# Binding a Mixed Surface on a PTS Sugar Transporter Subunit

How can a small helical protein cover a surface where methionines and isoleucines lie among glutamines, lysines and an arginine? It has to bury nonpolar groups while leaving polar ones with partners or access to water. This is the problem posed by a site on PTS sugar transporter subunit IIB from Bacillaceae, approached here with a 92-residue minibinder.

Target sequence: MKILLCCAAGMSTSIIVKKMQASAESQGKQYMIKAVDQGKAEDDIKDCDVVLLGPQIRFSLPRFQELGKQYNVPVEVINQMHYGMCNGEAILQHAESMVSKA

Starting binder: RDLDELMDEFARALKRGDERAARRAMRRLIRAAAGNEEFAHFVRFIYDLFRNARNHEEGKRDAREIVARVRRESDNDGMIRLAERLDRALSQ

In silico complex, binder last:
């Protein structure tokens, strides 16, 4: 599974990616998890399975959902509490639920 | 100079709505705790809650909610200490 995280420009999300990767590894799963600035996300959406938006860019959700529809990629906003707490396990579970809903 | 002083500076700047002072304190906090990525992320997240809020009261409300969660559930000493300072400053 390929997961794309889109966040505000200048935000460091490496810790979120690390926490999500650690959770996937503990379950024996090898996911591709990539974080990009929202301004650079358009090229990556077509090649991923799900898109999660940082809560700081929640107002961009309609635009990203329209792009996701073109490639059948679900787009949702990360829960603010999970994001602030760096809860990689919960964020990974959210991404997994988005694929199973399809 | 030390993390406690920077944490207080950050909390006071956020309380009074001084975005420039809060940004300066945030950058200093992140630099001082470079090895603690989770703490650095939390500092940026709190700053962004206020910067992206529709008004100061929304920022305070959102910040107090996550501060309460951090105090109950985090195992990161820096995050807990900052959350305690934020709670005192933002509770009026």
């Amino acid at each position: 599974m390929k997961i794309l995280l889109c966040c505000a420009a200048g935000m460091s999300t490496s810790i979120i990616v690390k926490k999500m990767q650690a959770s996937a590894e503990s379950q024996g799963k090898q996911y591709m998890i990539k974080a990009v600035d929202q301004g650079k996300a358009e090229d990556d959406i077509k090649d991923c399975d799900v898109v999660l938006l940082g809560p700081q860019i929640r107002f961009s959700l309609p635009r990203f959902q329209e792009l996701g529809k073109q490639y059948n990629v679900p787009v949702e906003v990360i829960n603010q509490m999970h994001y602030g707490m760096c809860n990689g396990e919960a964020i990974l579970q959210h991404a997994e639920s988005m694929v199973s809903k399809a | 100079r030390d993390l406690d002083e920077l944490m207080d500076e950050f909390a006071r700047a956020l309380k009074r709505g001084d975005e420039r002072a809060a940004r300066r304190a945030m950058r200093r906090l992140i630099r001082a705790a470079a090895g603690n990525e989770e703490f650095a992320h939390f500092v940026r997240f709190i700053y962004d809650l206020f910067r992206n809020a529709r008004n100061h009261e929304e920022g305070k409300r959102d910040a107090r909610e996550i501060v309460a969660r951090v105090r109950r559930e985090s195992d990161n000493d820096g995050m807990i200490r900052l959350a305690e300072r934020l709670d005192r400053a933002l509770s009026q």

Every structure described here, and every gain, loss or lack of effect, is computed rather than measured.

The binder initially meets the target through its third and fourth helices. All mutations are in the binder. Each variant is built on and compared with the reference, meaning the best design so far, which at first is the starting sequence.

## The face of helix 3

The first variant combines Phe45 to Asn with Glu73 to Ile, and predicted affinity is much lower. In the reference, Phe45 on helix 3 lies against the target's Gln80, Tyr83 and Gly84, while Glu73 on helix 4 only grazes target Met85. The variant cannot be placed reliably on the target. Exchanging an aromatic ring for a small amide is a plausible cause, although the two mutations cannot be separated.

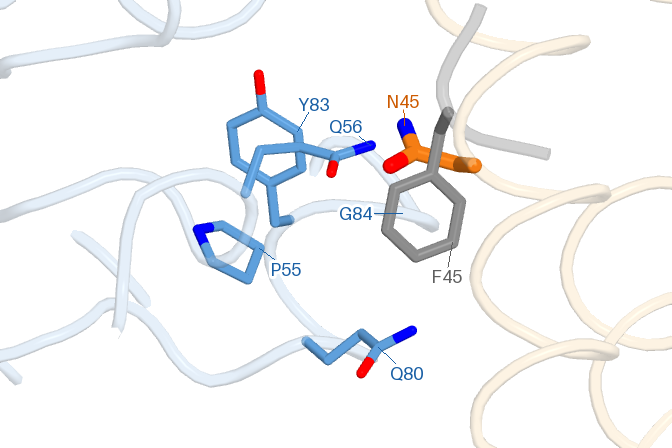
Phe45 to Asn near target Gln80, Tyr83 and Gly84, with the old side chain in gray, the new one in orange and target residues in blue. These views use one predicted model apiece and draw its polar contacts as dashes; the text follows the consensus of the predictions, so the two can differ.

Leu49 to Trp is expected to reduce affinity sharply. Leucine touches target Gln80, and the indole reaches Pro55 and Arg58 as well. Binder Phe45 gains target Gln56, but helix 4 gives up contacts with target Met81 and Gly84. The bulky ring may gain its local packing by shifting how the helices sit.

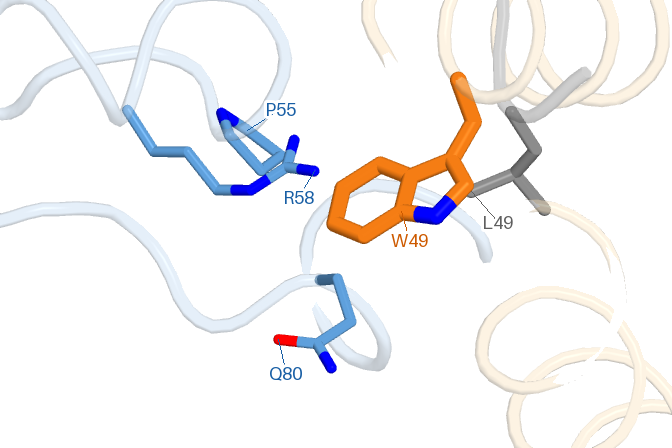
Leu49 to Trp beside target Pro55, Arg58 and Gln80.

His41 to Val comes out far behind in the prediction. Histidine fits among the target's Ile15, Ile16, Tyr83 and Cys86 and hydrogen bonds to the Tyr83 backbone. Valine reaches only Tyr83 and Cys86, and its side chain cannot form that bond. The position appears to need more reach or polarity than valine offers.

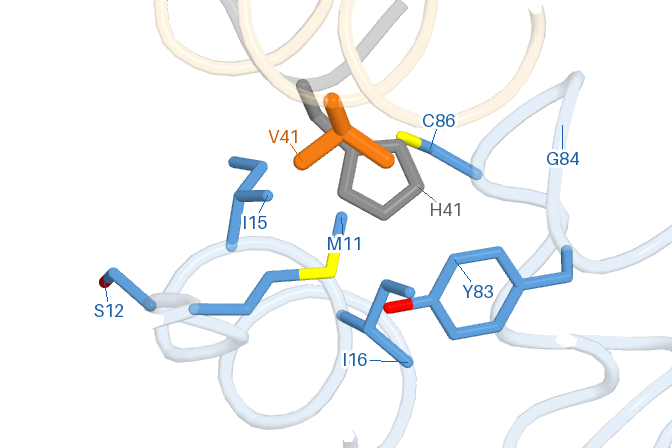
His41 to Val among target Ile15, Ile16, Tyr83 and Cys86.

## Across helices 3 and 4

Asn52 to Ser together with Ile66 to Leu is expected to enhance affinity. Where asparagine hardly meets the target, Ser52 rests on target Gln56 and hydrogen bonds to Arg58. Leu66 keeps the same target partners as isoleucine, Met81 and Gly84. Binder Phe45 also gains target Pro55 and Gln56, and binder Arg54 reaches target Phe59, though Leu49 leaves target Gln80. The pair seems to seat the binder better, and this variant becomes the reference.

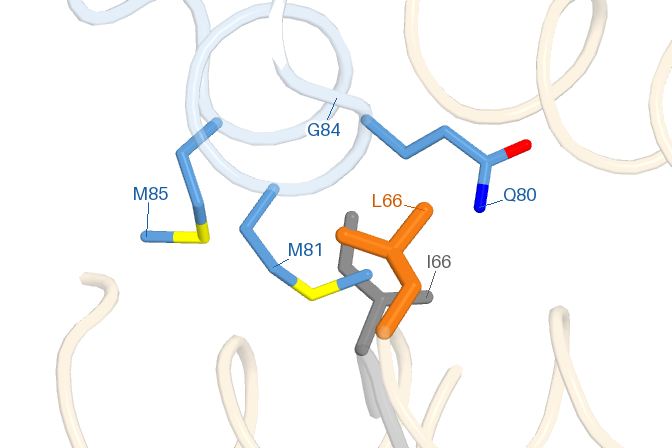
Ile66 to Leu next to target Met81, Gly84 and Met85.

With His41 to Tyr and Phe45 to Tyr, predicted affinity is far lower. The reference histidine bonds to the backbones of target Ser12 and Tyr83, whereas Tyr41 keeps only the latter bond and adds contact with target Met11. Tyr45 loses target Pro55 and Gln80, and binder Glu38 and Asp48 also lose interactions. Keeping both positions aromatic is insufficient, perhaps because the larger side chains disturb a close fit.

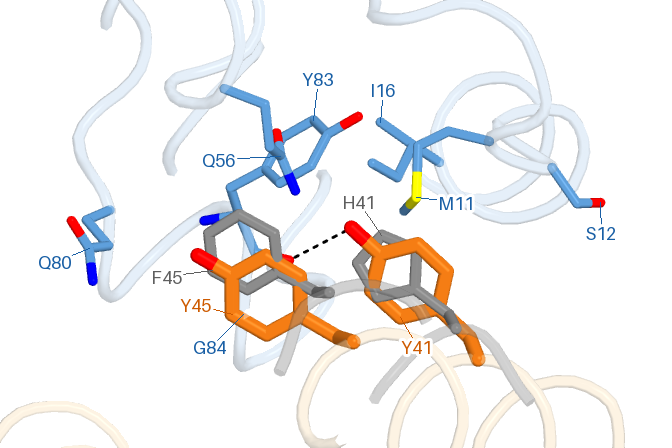
His41 to Tyr and Phe45 to Tyr, with target residues including Met11, Ser12, Gln80 and Tyr83.

Leu49 to Phe paired with Leu66 to Arg is predicted to be severely damaging. Leu49 is marginal in the reference, while Leu66 covers target Met81 and Gly84. No dependable bound arrangement emerges, so the new contacts are unknown. A charge on that nonpolar patch could be costly, as could another large ring at position 49.

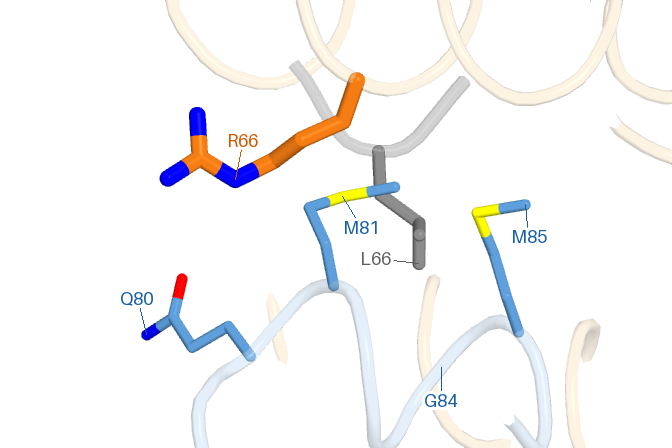
Leu66 to Arg near target Gln80, Met81, Gly84 and Met85.

## The rim and the central patch

Glu73 to Asp leaves predicted affinity about the same. Both acids only skim target Met85, so shortening the side chain has little interface to disturb. The reference keeps glutamate.

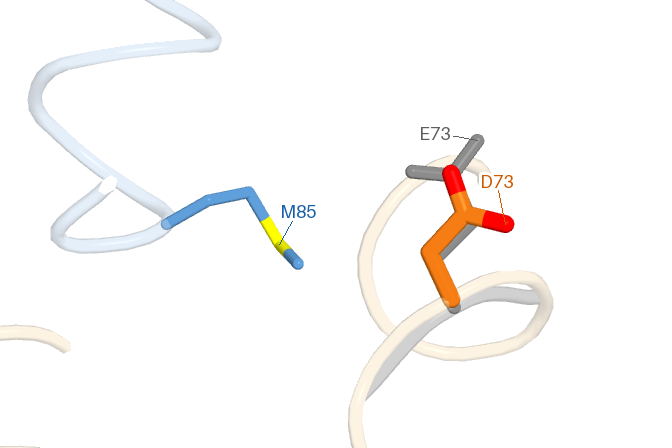
Glu73 to Asp alongside target Met85.

Glu37 to Ile, on helix 3, is expected to reduce affinity. Glutamate leans on target Ile15 and forms a salt bridge with Lys18. Isoleucine preserves the nonpolar contact but cannot pair with the charge, and binder Glu38 slips away from target Lys19. An acid appears to suit this lysine-bearing edge.

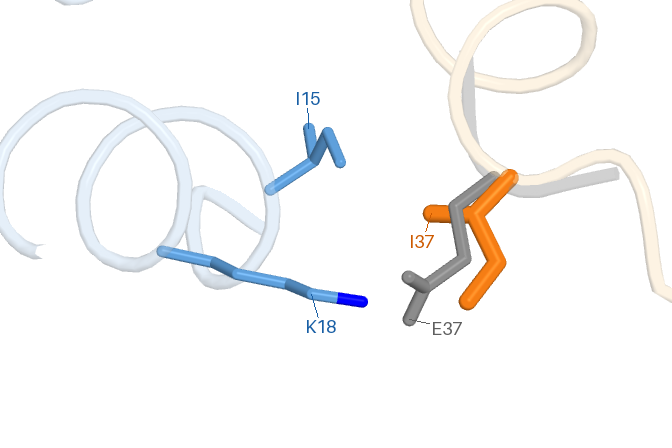
Glu37 to Ile facing target Ile15 and Lys18.

Glu65 to Phe, on helix 4, is predicted to be tolerated, with no clear gain, and is not kept. Glutamate lies against target Met81, which the ring scarcely reaches. A hydrophobic side chain presumably offers little unless its geometry lets it bury surface.

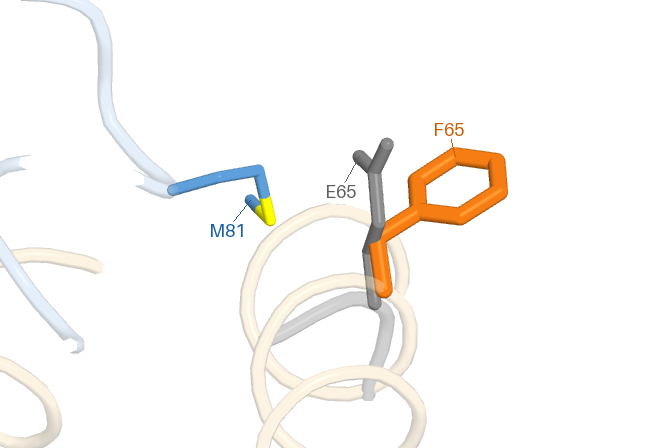
Glu65 to Phe near target Met81.

The combination of Glu37 to Trp and Phe45 to Tyr falls far behind in the prediction. Trp37 touches target Met11 and Ile15 but forfeits the Lys18 salt bridge. Tyr45 hydrogen bonds to target Gln80 yet loses Gln56. The bond from binder Asp48 to target Gln56 also disappears, as does the contact from Arg54 to target Phe59. A new hydrogen bond need not repay what is disrupted around it.

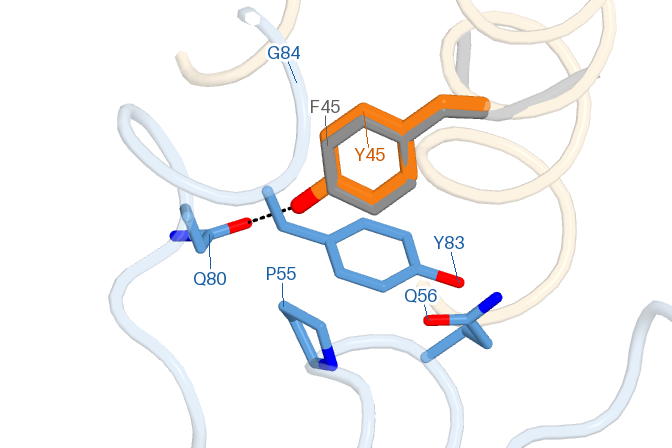
Phe45 to Tyr among target Pro55, Gln56, Gln80 and Tyr83.

For Glu65 to Ala with Val67 to Ala, predicted affinity is higher, and both mutations enter the reference. Ala65 has less contact with target Met81 than glutamate does, and position 67 has no persistent target partner before or after. The contacts do not explain the gain. Alanine's strong preference for helices might stabilize helix 4, but that is conjecture.

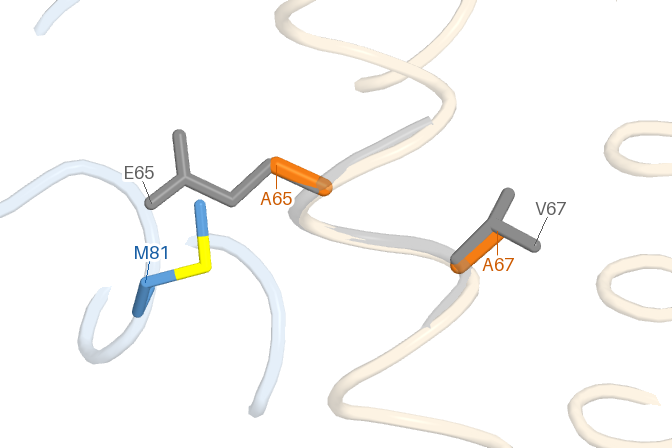
Glu65 to Ala and Val67 to Ala, shown with target Met81.

Phe45 to Leu plus Glu73 to Lys is expected to reduce affinity greatly. The reference phenyl ring spans target Pro55, Gln56, Gln80, Tyr83 and Gly84, while Glu73 is peripheral. The variant's placement is too uncertain to assign contacts. Leucine is hydrophobic, but it may lack the broad, flat face that this patch accommodates.

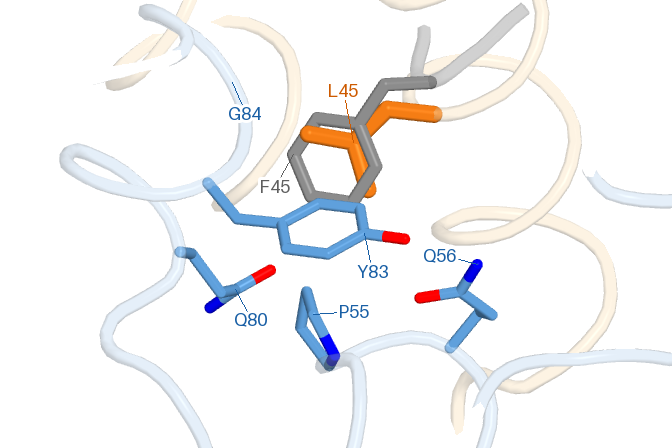
Phe45 to Leu with target Pro55, Gln56, Gln80, Tyr83 and Gly84.

## From the target's methionine pair to Arg58

Arg69 to Tyr, on helix 4, is predicted to be advantageous and is carried forward. Both side chains contact target Met81 and Met85. With tyrosine present, binder Ser74 and Met79 also close onto Met85, and binder His41 gains target Gly84. Aromatic rings generally pair well with methionine, so the likely benefit is snugger packing with less charge beside a nonpolar surface.

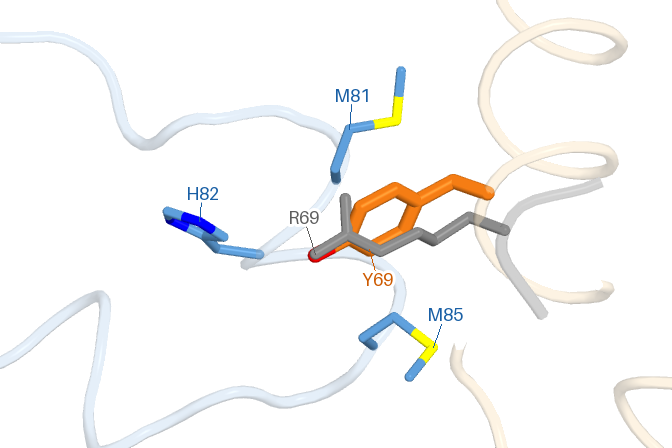
Arg69 to Tyr beside target Met81, His82 and Met85.

Ser52 to Phe with Glu73 to Lys comes out roughly level in the prediction, and the reference stands. Phe52 retains target Gln56 but loses the hydrogen bond to Arg58, while Lys73 remains at the fringe of target Met85. The serine bond thus seems dispensable or replaceable. Tolerance of Lys73 here also points to Leu45 as the likelier problem in the earlier pairing.

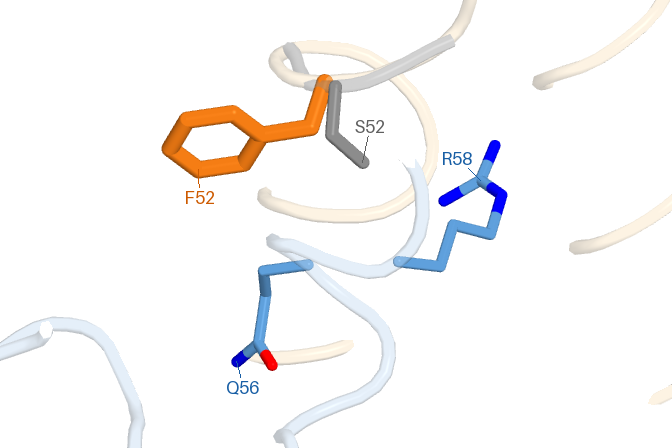
Ser52 to Phe next to target Gln56 and Arg58.

Predicted affinity is much lower for Arg44 to Ile combined with Phe45 to Met. On helix 3, position 44 trades a hydrogen bond to the target's Gly10 backbone for contact with Met11. Binder Met45 keeps most of the ring's partners but misses target Gly84, and Ser52 releases target Arg58. The lost backbone bond and the flexibility of methionine could each contribute.

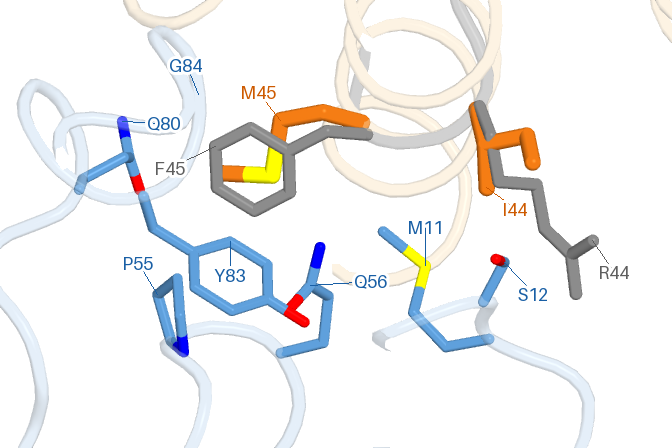
Arg44 to Ile and Phe45 to Met near target Met11, Gln56, Tyr83 and Gly84.

Glu58 to Lys and Leu66 to Ala, both on helix 4, are together predicted to be highly damaging. Reversing the charge removes a salt bridge with target Arg58, and lysine finds no lasting partner. Alanine leaves target Gly84 and only brushes Met81. Helix 3 also loses packing against target Pro55 and Gln56, suggesting that the disturbance spreads across the interface.

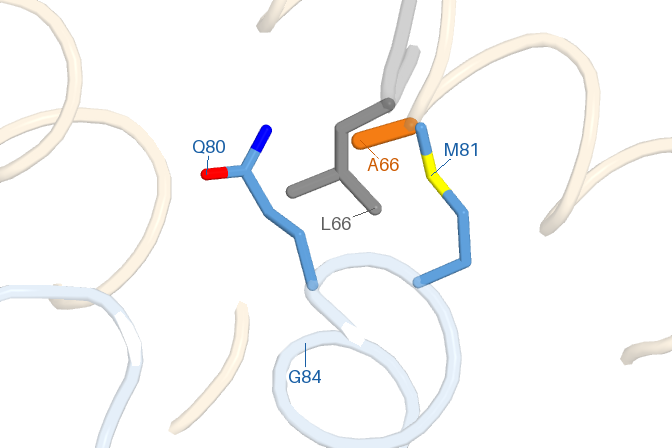
Leu66 to Ala opposite target Gln80, Met81 and Gly84.

Arg54 to Gln with Glu73 to Gly comes out behind in the prediction. From a binder loop, Arg54 lies against target Phe59, a contact glutamine does not sustain. Gly73 stays marginal to target Met85. Although binder Arg44 gains target Met11, binder Ser52 and Glu58 both lose their hold on target Arg58. Arginine may help position this edge, and glycine may separately loosen helix 4.

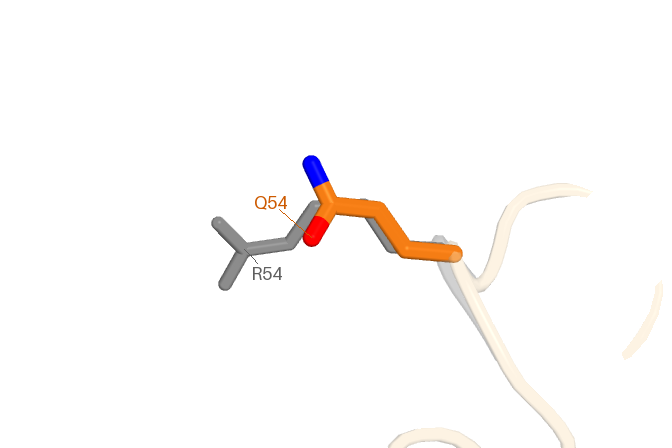
Arg54 to Gln, with the old binder superimposed on the new pose and no target residue near enough to draw.

## The interface as a whole

The best design carries Asn52 to Ser, Glu65 to Ala, Ile66 to Leu, Val67 to Ala and Arg69 to Tyr. It comes out far ahead of the start in the prediction, and its interface is modelled with confidence.

Final binder: RDLDELMDEFARALKRGDERAARRAMRRLIRAAAGNEEFAHFVRFIYDLFRSARNHEEGKRDARALAAYVRRESDNDGMIRLAERLDRALSQ

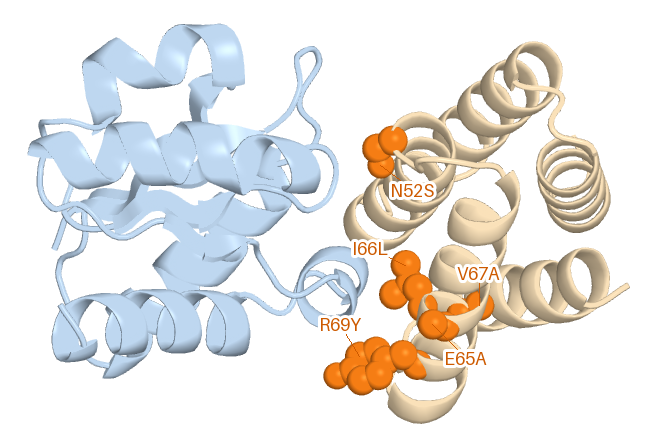
The final complex, with the target in pale blue, the binder in pale orange and side chains that differ from the start as orange spheres.

The predictions favor a binder centered on His41 and Phe45. Histidine combines packing with hydrogen bonds to the target's Ser12 and Tyr83 backbones, while phenylalanine spans the patch between target Pro55 and Gly84. Every variant replacing Phe45 fares far worse, though each carries a second mutation. On helix 4, the preference is for substantial, uncharged side chains, Leu66 and Tyr69, over the target's Met81, Gly84 and Met85.

At the edges, the predictions favor binder acids opposite target bases, notably Glu37 at Lys18 and probably Glu58 at Arg58. Keeping binder Arg44 and Arg54 also appears prudent, whereas positions 52, 65 and 73 allow some variety. The changes to avoid are replacing His41 or Phe45, placing a large ring at 49, shrinking or charging 66, and giving up a salt bridge merely to add hydrophobic surface.